User: The target is a VanZ-like domain-containing protein from Desulfobacterales, and the binder is a 63-residue minibinder.
Target sequence: MKRSLQYFFYYWFPVGLYGLLIFLLSSGPIPEGGPEFFQADKVAHFFIFAGLGALCLRTLNTTALGNKVLAVLLLSMVLSSGYGISDEIHQYFIPSRNSDILDALADICGSIAGVLVYWRIFIFRRGN
Starting binder sequence: MKEEKKKKKKEMKAEMLFTNFWLLLLLYYYESSGGSEEEAEFAEALIKFSMYAQLAVVEEFAQ

Here is the predicted structure of the unmutated complex.
Amino acid sequence: MKRSLQYFFYYWFPVGLYGLLIFLLSSGPIPEGGPEFFQADKVAHFFIFAGLGALCLRTLNTTALGNKVLAVLLLSMVLSSGYGISDEIHQYFIPSRNSDILDALADICGSIAGVLVYWRIFIFRRGN
Amino acid sequence: MKEEKKKKKKEMKAEMLFTNFWLLLLLYYYESSGGSEEEAEFAEALIKFSMYAQLAVVEEFAQ
């Protein structure tokens, strides 16, 4: 029981908070200071979801699935990317927000990158 | 055994710092993007709680 609470607050709670912040960001007005000269909004999507992907992998690697490297990597990528896609769908219904396919692509690419970088630094490097 | 637990504790601390870095960065981005001050204060309180809870887990590890 006590160890279950430690596990939850060390792994799952931070991921949930990160997801909450993503939801809050997507629910508010579009930030001013637009990136008219280049895709700064896409860069933000990329790194936000790189963070989510990494945290998903960190947590999922502790489950029974963690024994299967490819499976845990793919699930982390799918869950983070899926959250990003659902977040873009949510933004579509907000009048002050512009949702587009390139935002979803940035979310997906970011999720993949974040998972792979976290795996390389914190999992692969320790195992080798 | 003692060395292995010490190494694991160092790894847990590194993961905690990585996690907290991303949480704080995202909060900062939310605040900079004109986010609700009330929601930002609530999120900050939750993040501080998460940071302390994680630290408590790390410090209690390995006896």

Expert: Every verdict on binding here is a prediction that rests on a computed model of the interface; neither the structures nor the outcomes are measured.

User: Step 1 combines W to L at position 22 with Y to L at position 30, both on the binder's helix 1. Characterise the effect on binding to the target.

Expert: Predicted binding improves, and this double mutant becomes the running best. W22 lies against the target's Y18, F47 and G51; L22 keeps Y18 and G51 and trades F47 for L55. At position 30, leucine touches the same target residues as tyrosine did, L24 and L25. Leucine's compact, fully greasy side chain probably suits this oily surface, but the pair can't be split into separate credits.

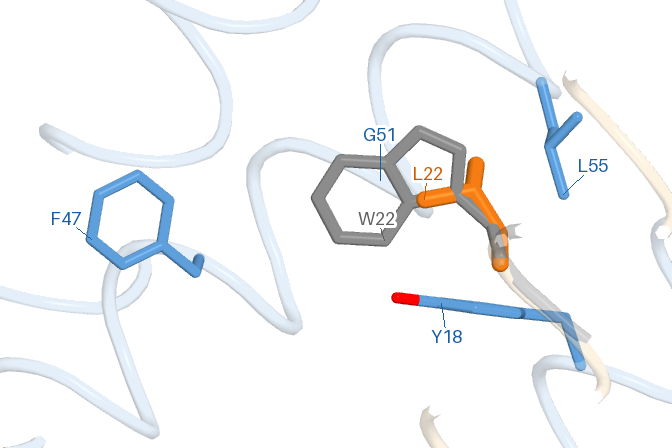
W to L at position 22, with the old side chain gray, the new one orange and target residues Y18, F47, G51 and L55 blue. Throughout, dashed lines are the polar contacts of just the one model drawn; the description keeps to bonds found in a majority of the models.

User: Step 2 makes E to R at position 15 on helix 1 and Q to R at position 54 on helix 2. Is the predicted binding going down?

Expert: Yes, it goes down, and by a lot; the running best stays. E15 forms salt bridges with the target's R58 and R126 and also lies against F122. Q54 sits against Y10 and P14. The variant's own pose is too uncertain to read new contacts from. A likely reason is charge: R15 would face two target arginines with the same sign.

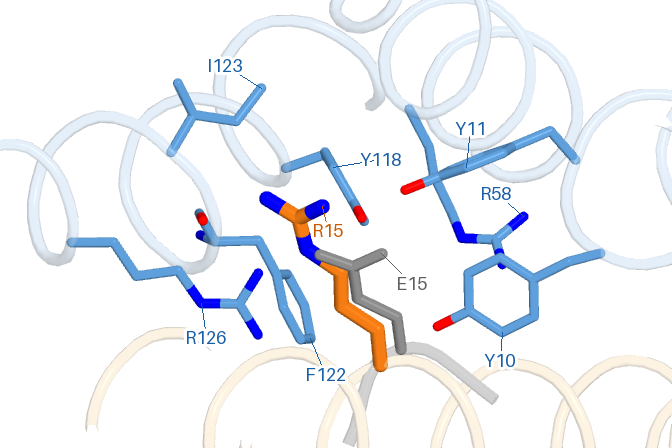
E to R at position 15, laid onto the earlier design's pose, with target residues R58, F122 and R126 among those drawn.

User: Step 3 pairs L to F at position 26 with L to N at position 30, both on helix 1. Is this variant a stronger or weaker binder than the running best?

Expert: Much weaker, by prediction, so it is dropped. L26 nestles among the target's Y18, L21 and I48, while L30 meets L24 and L25. The model can't place the variant reliably. Asparagine's polar side chain is probably a poor partner for two leucines, though the share owed to F26 is unknown.

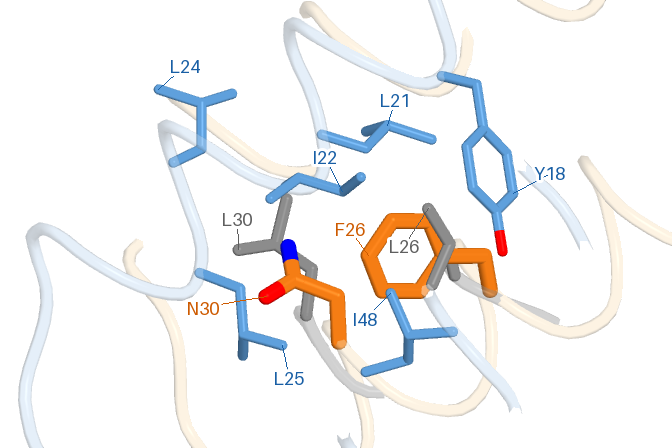
L to F at position 26 and L to N at position 30, near target residues Y18, L21, L24, L25 and I48.

User: Step 4 makes A to E at position 53 and V to L at position 58, both on helix 2. If this variant were made, would it lose grip on the target?

Expert: Yes, its grip is predicted to loosen greatly, and the running best is unchanged. A53 rests on the target's F9, and V58 on Y10. No dependable pose exists for the variant. Putting a charge beside the aromatic F9 is the likelier fault, but these two mutations are tested only together.

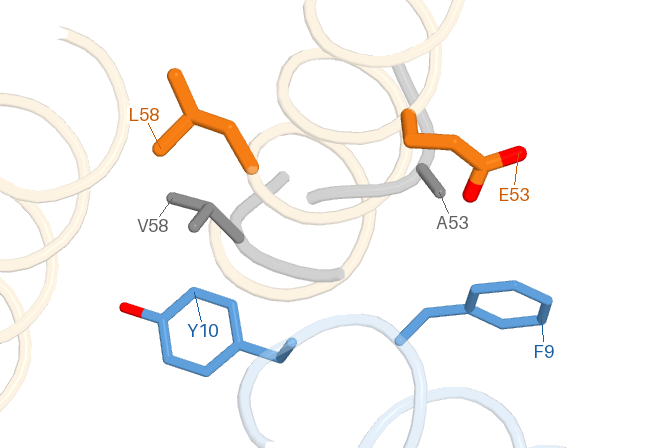
V to L at position 58 and A to E at position 53, with target residues F9 and Y10.

User: Step 5 is a single mutation, V to Y at position 57 on helix 2. Characterise the effect on binding.

Expert: Predicted binding suffers, though not drastically, and the running best stands. V57 touches the target's Q6 and Y10. Y57 keeps both and adds Y7, while the binder's T19 gains a hydrogen bond to the target's R58. On contacts alone this looks like a gain, so they don't explain the loss; tyrosine's extra bulk may simply fit less well.

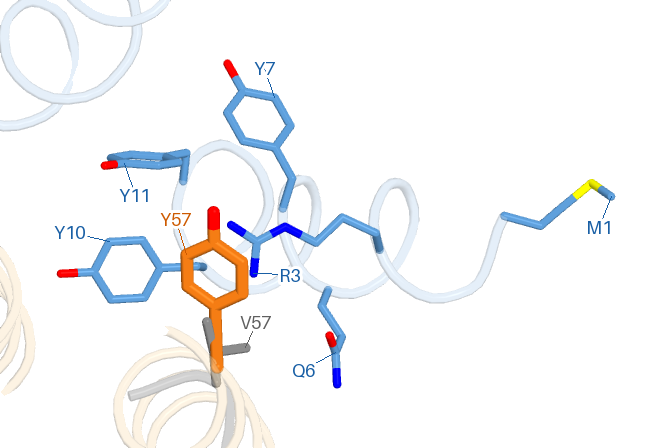
V to Y at position 57, with target residues Q6, Y7 and Y10 among those drawn.

User: Step 6 joins M to G at position 16 on helix 1 with Q to D at position 54 on helix 2. After that, is the predicted binding going down?

Expert: Yes, it falls sharply, and the pair is not kept. Binder residue 16 only grazes the target's Y10 before and after. D54 holds on to Y10 but loses P14, and elsewhere the binder's I47 lets go of L21 and A53 of F9. Glycine tends to make helices less stable, which may contribute, but the two mutations can't be told apart.

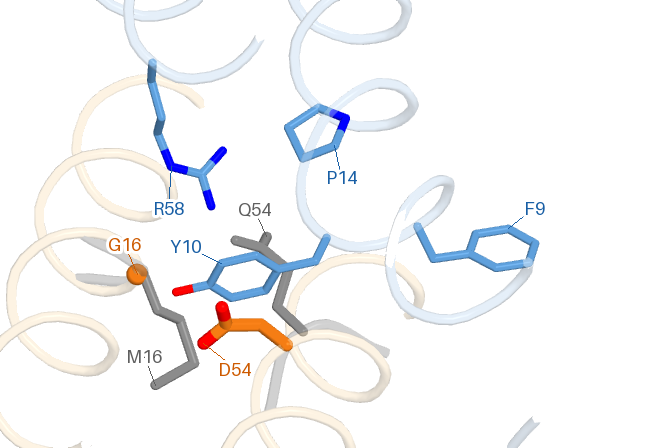
Q to D at position 54 and M to G at position 16, with target residues F9, Y10, P14 and R58.

User: Step 7 makes L to R at position 26 and Y to P at position 29, both within helix 1. Stronger or weaker than the running best?

Expert: Far weaker, the model predicts, so the running best remains. R26 still touches the target's Y18, L21 and I48, reaches I22 and L25 too, and hydrogen-bonds to the backbone of L21. P29 keeps L25 but loses I48. Nearby, the binder's F18 loses A54 and L55, and L22 loses Y18. Proline disrupts helices and arginine brings charge into a greasy area; either could be to blame.

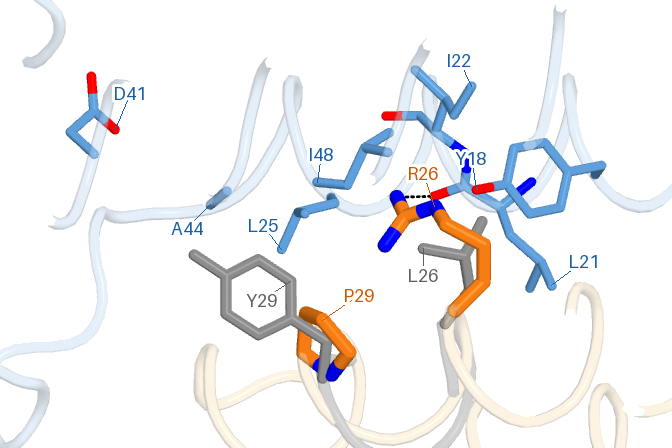
L to R at position 26 and Y to P at position 29, with target residues Y18, L21, I22, L25 and I48 among those drawn.

User: Step 8 changes E to L at position 39 and A to L at position 53, both on helix 2. Would this variant lose grip on the target?

Expert: No, its grip is predicted to tighten, and it becomes the new running best. E39 makes only marginal contact with the target's L24, whereas L39 rests firmly against it. Residue 53 stays on F9, now with a larger side chain. More greasy surface facing greasy target residues is the probable reason, with the credit shared between the two.

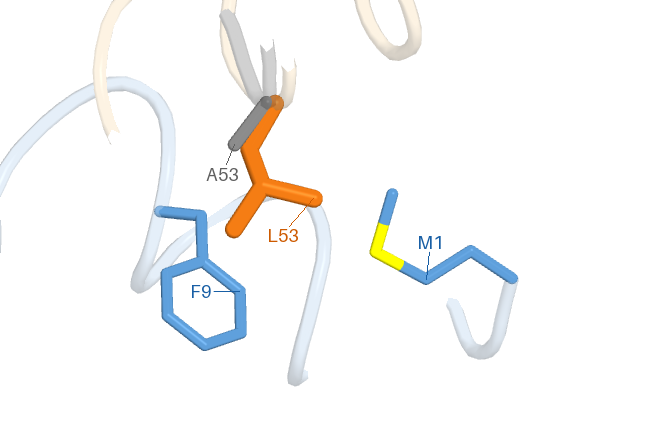
A to L at position 53, with target residues M1 and F9.

User: Step 9 tries V to Y at position 57 again, now alongside L39 and L53. Characterise the effect.

Expert: Predicted binding suffers again, and the running best holds. Y57 once more touches the target's Q6 and Y10 and adds Y7, and T19 again gains its hydrogen bond to R58. This time, though, the binder's E15 loses its contact and salt bridge with R58, and I47 loses L21. Those losses may account for part of the drop.

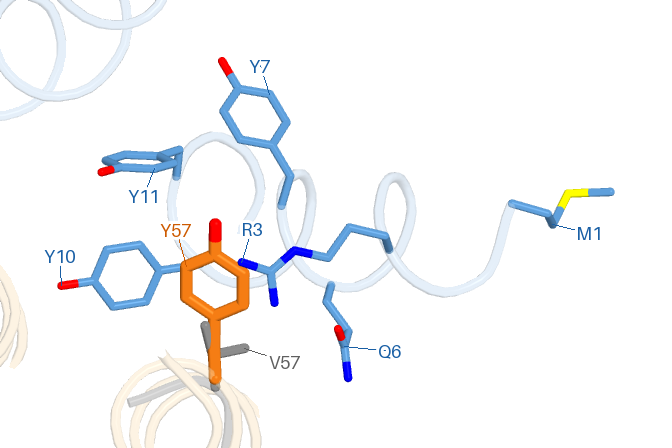
V to Y at position 57 in the newer background, with target residues Q6, Y7 and Y10 among those drawn.

User: Step 10 pairs E to T at position 15 with F to Q at position 49 on helix 2. Is the predicted binding going down?

Expert: Yes, steeply, and the pair is rejected. E15 has its salt bridges to the target's R58 and R126, and F49 sits against F9 and F13. The variant's pose can't be trusted. Threonine has no charge to offer the arginines, and glutamine is polar where a phenylalanine met two others; both probably hurt, in unknown proportion.

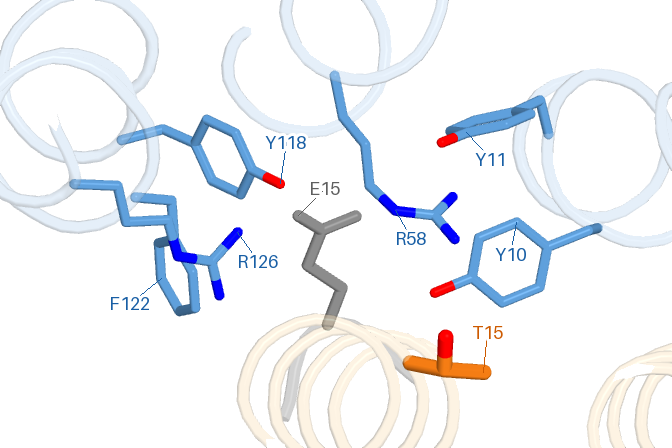
E to T at position 15, laid onto the earlier design's pose, with target residues R58, F122 and R126 among those drawn.

User: Step 11 is L to E at position 53 alone. Stronger or weaker than the running best?

Expert: Weaker, by prediction, so L53 stays. Both side chains touch the target's F9, so the contact itself survives. What changes is its character: a charged group replaces a greasy one against an aromatic ring, which is the likely reason for the loss.

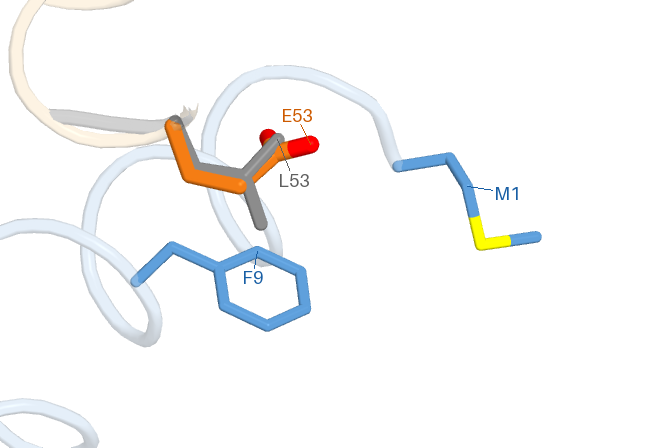
L to E at position 53, with target residues M1 and F9.

User: Step 12 makes F to I at position 18 on helix 1 and F to M at position 49 on helix 2. Would the variant lose grip?

Expert: Yes, its predicted grip loosens severely, and the running best stands. F18 fills a space among the target's A54, L55, Y118 and F122; I18 keeps only F122. M49 has no lasting contact, where F49 had F9 and F13. The binder's E15 also loses F122. Smaller or non-aromatic side chains probably fill these spots less well, though neither mutation is isolated.

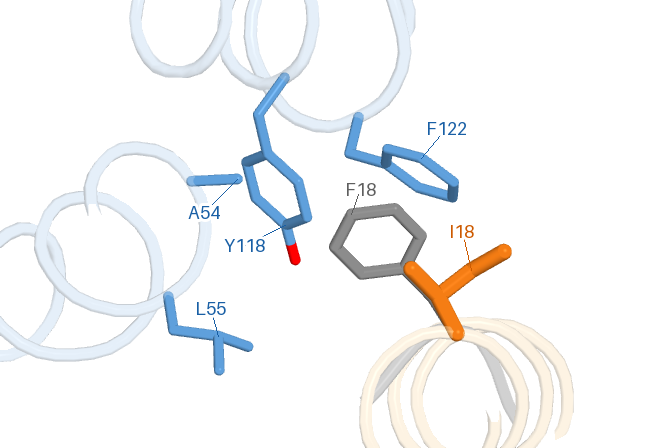
F to I at position 18, with target residues A54, L55, Y118 and F122.

User: Step 13 is K to E at position 48 on helix 2. Characterise the effect on binding.

Expert: Predicted binding is essentially unaltered, so the mutation is not carried forward. Neither K48 nor E48 has a lasting contact with the target. Even a full reversal of charge seems to matter little here, presumably because the side chain is away from the interface.

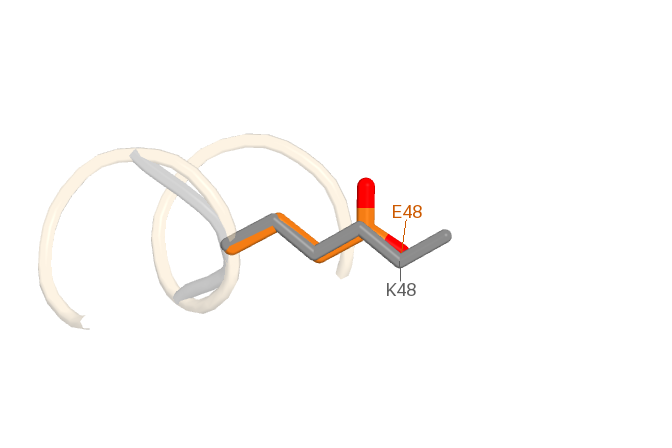
K to E at position 48, with no target residue close enough to be drawn.

User: Step 14 is E to Y at position 15, on its own. Is the predicted binding going down?

Expert: Yes, by a large margin, and E15 stays. The glutamate contacts the target's R58, F122 and R126 and is salt-bridged to both arginines. The model offers no reliable pose for Y15. As a single mutation, this points to residue 15 itself: tyrosine carries no negative charge to pair with the arginines.

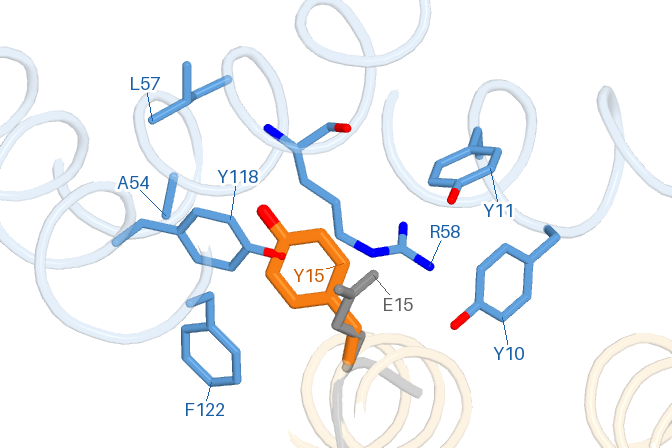
E to Y at position 15, laid onto the earlier design's pose, with target residues R58, Y118 and F122 among those drawn.

User: Step 15 combines F to E at position 18 with Q to M at position 54. Stronger or weaker than the running best?

Expert: Much weaker in the prediction, so neither is kept. F18 lies among the target's A54, L55, Y118 and F122, and Q54 against Y10 and P14. The variant's placement is unclear. A charged glutamate probably fits badly in F18's greasy surroundings; M54's part can't be judged.

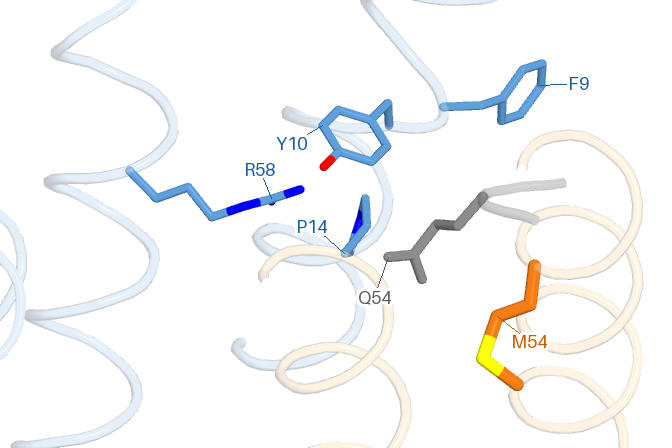
Q to M at position 54, laid onto the earlier design's pose, with target residues F9, Y10, P14 and R58.

User: Step 16 is E to R at position 60, near the end of helix 2. Would it lose grip on the target?

Expert: Yes, its grip is predicted to loosen, and the running best is unchanged. E60 hydrogen-bonds to the target's Q6. R60 merely brushes Q6 and M1, without that bond, and its loss is the probable reason.

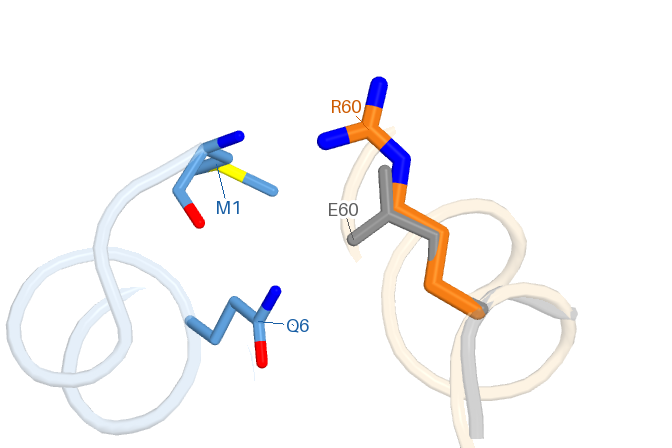
E to R at position 60, with target residues M1 and Q6.

User: Step 17 is M to S at position 1, in the loop that starts the binder. Characterise the effect.

Expert: Predicted binding improves, and S1 joins the running best. Yet neither the methionine nor the serine has a lasting contact with the target, so the contacts don't explain the gain.

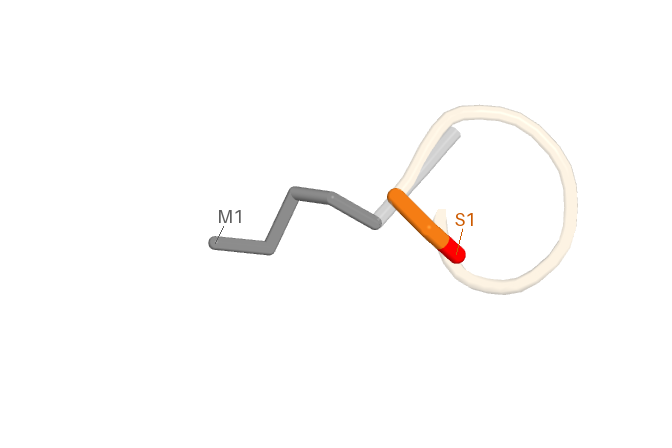
M to S at position 1, with no target residue close enough to be drawn.

User: Step 18 makes E to R at position 15 and L to H at position 53. Is the predicted binding going down?

Expert: Yes, dramatically, and the running best stays. The mutations remove E15, with its salt bridges to the target's R58 and R126, and L53, which covers F9. No trustworthy pose is available. Like charges at position 15 are again a likely cause, with histidine's share unknown.

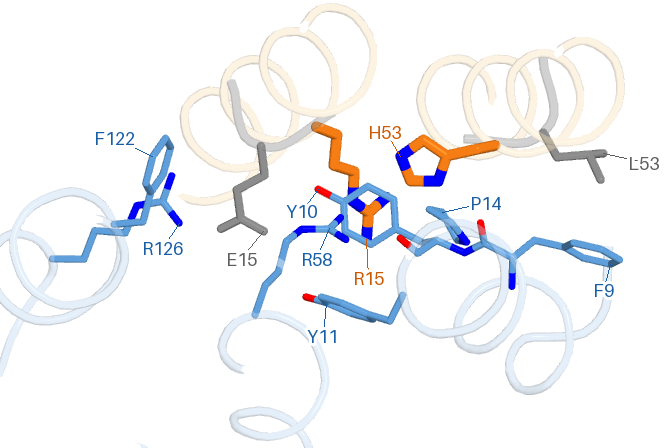
E to R at position 15 and L to H at position 53, laid onto the earlier design's pose, with target residues F9, R58, F122 and R126 among those drawn.

User: Step 19 is F to Y at position 18 alone. Stronger or weaker than the running best?

Expert: Far weaker, by prediction, so F18 is retained. Y18 on the binder still touches the target's A54, Y118 and F122 but loses L55, and the neighbouring E15 loses its contact with R58. The added hydroxyl is polar and probably unwelcome in such a greasy spot.

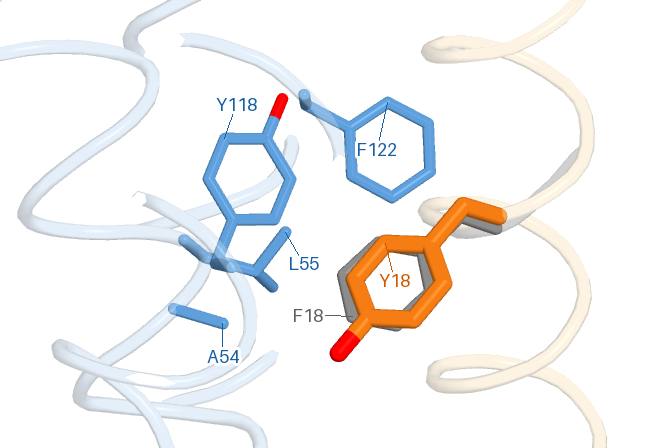
F to Y at position 18, with target residues A54, L55, Y118 and F122.

User: Which design is the overall best, and how does it compare with the start?

Expert: It is the one reached at step 17, carrying S1, L22, L30, L39 and L53. It is predicted to bind far better than the starting design.
Final binder sequence: SKEEKKKKKKEMKAEMLFTNFLLLLLLYYLESSGGSEELAEFAEALIKFSMYLQLAVVEEFAQ

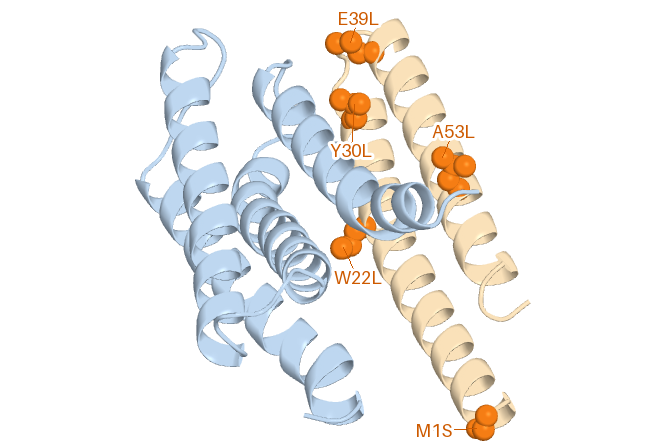
The whole final complex, with the target pale blue, the binder pale orange and the side chains that differ from the start as orange spheres.

User: What does this target want from a binder?

Expert: The predictions favor a greasy two-helix face with a few well-placed polar groups. On helix 1, position 15 needs a negative charge for the target's R58 and R126: tyrosine alone fails badly, as do the pairs containing arginine or threonine. Position 18 needs phenylalanine; even tyrosine costs a great deal, and isoleucine and glutamate fail in pairs. Leucines at 22, 26 and 30 suit the target's Y18, L21, L24 and L25, though those positions are only tested in pairs.

On helix 2, leucine at 53 suits F9 better than glutamate does, and leucine at 39 probably helps against L24. Phenylalanine at 49 faces F9 and F13, and its replacements fail, but always with a partner mutation. Valine at 57 beats tyrosine in both backgrounds, and glutamate at 60 beats arginine. Q54 looks worth keeping, though no step isolates it.

What to avoid is charge or added polarity against the greasy patches, loss of the negative charge at 15, and, more tentatively, glycine or proline within helix 1. Extra contacts alone are no guarantee, as Y57 shows. Position 48 appears tolerant, and the benefit of S1 remains unexplained.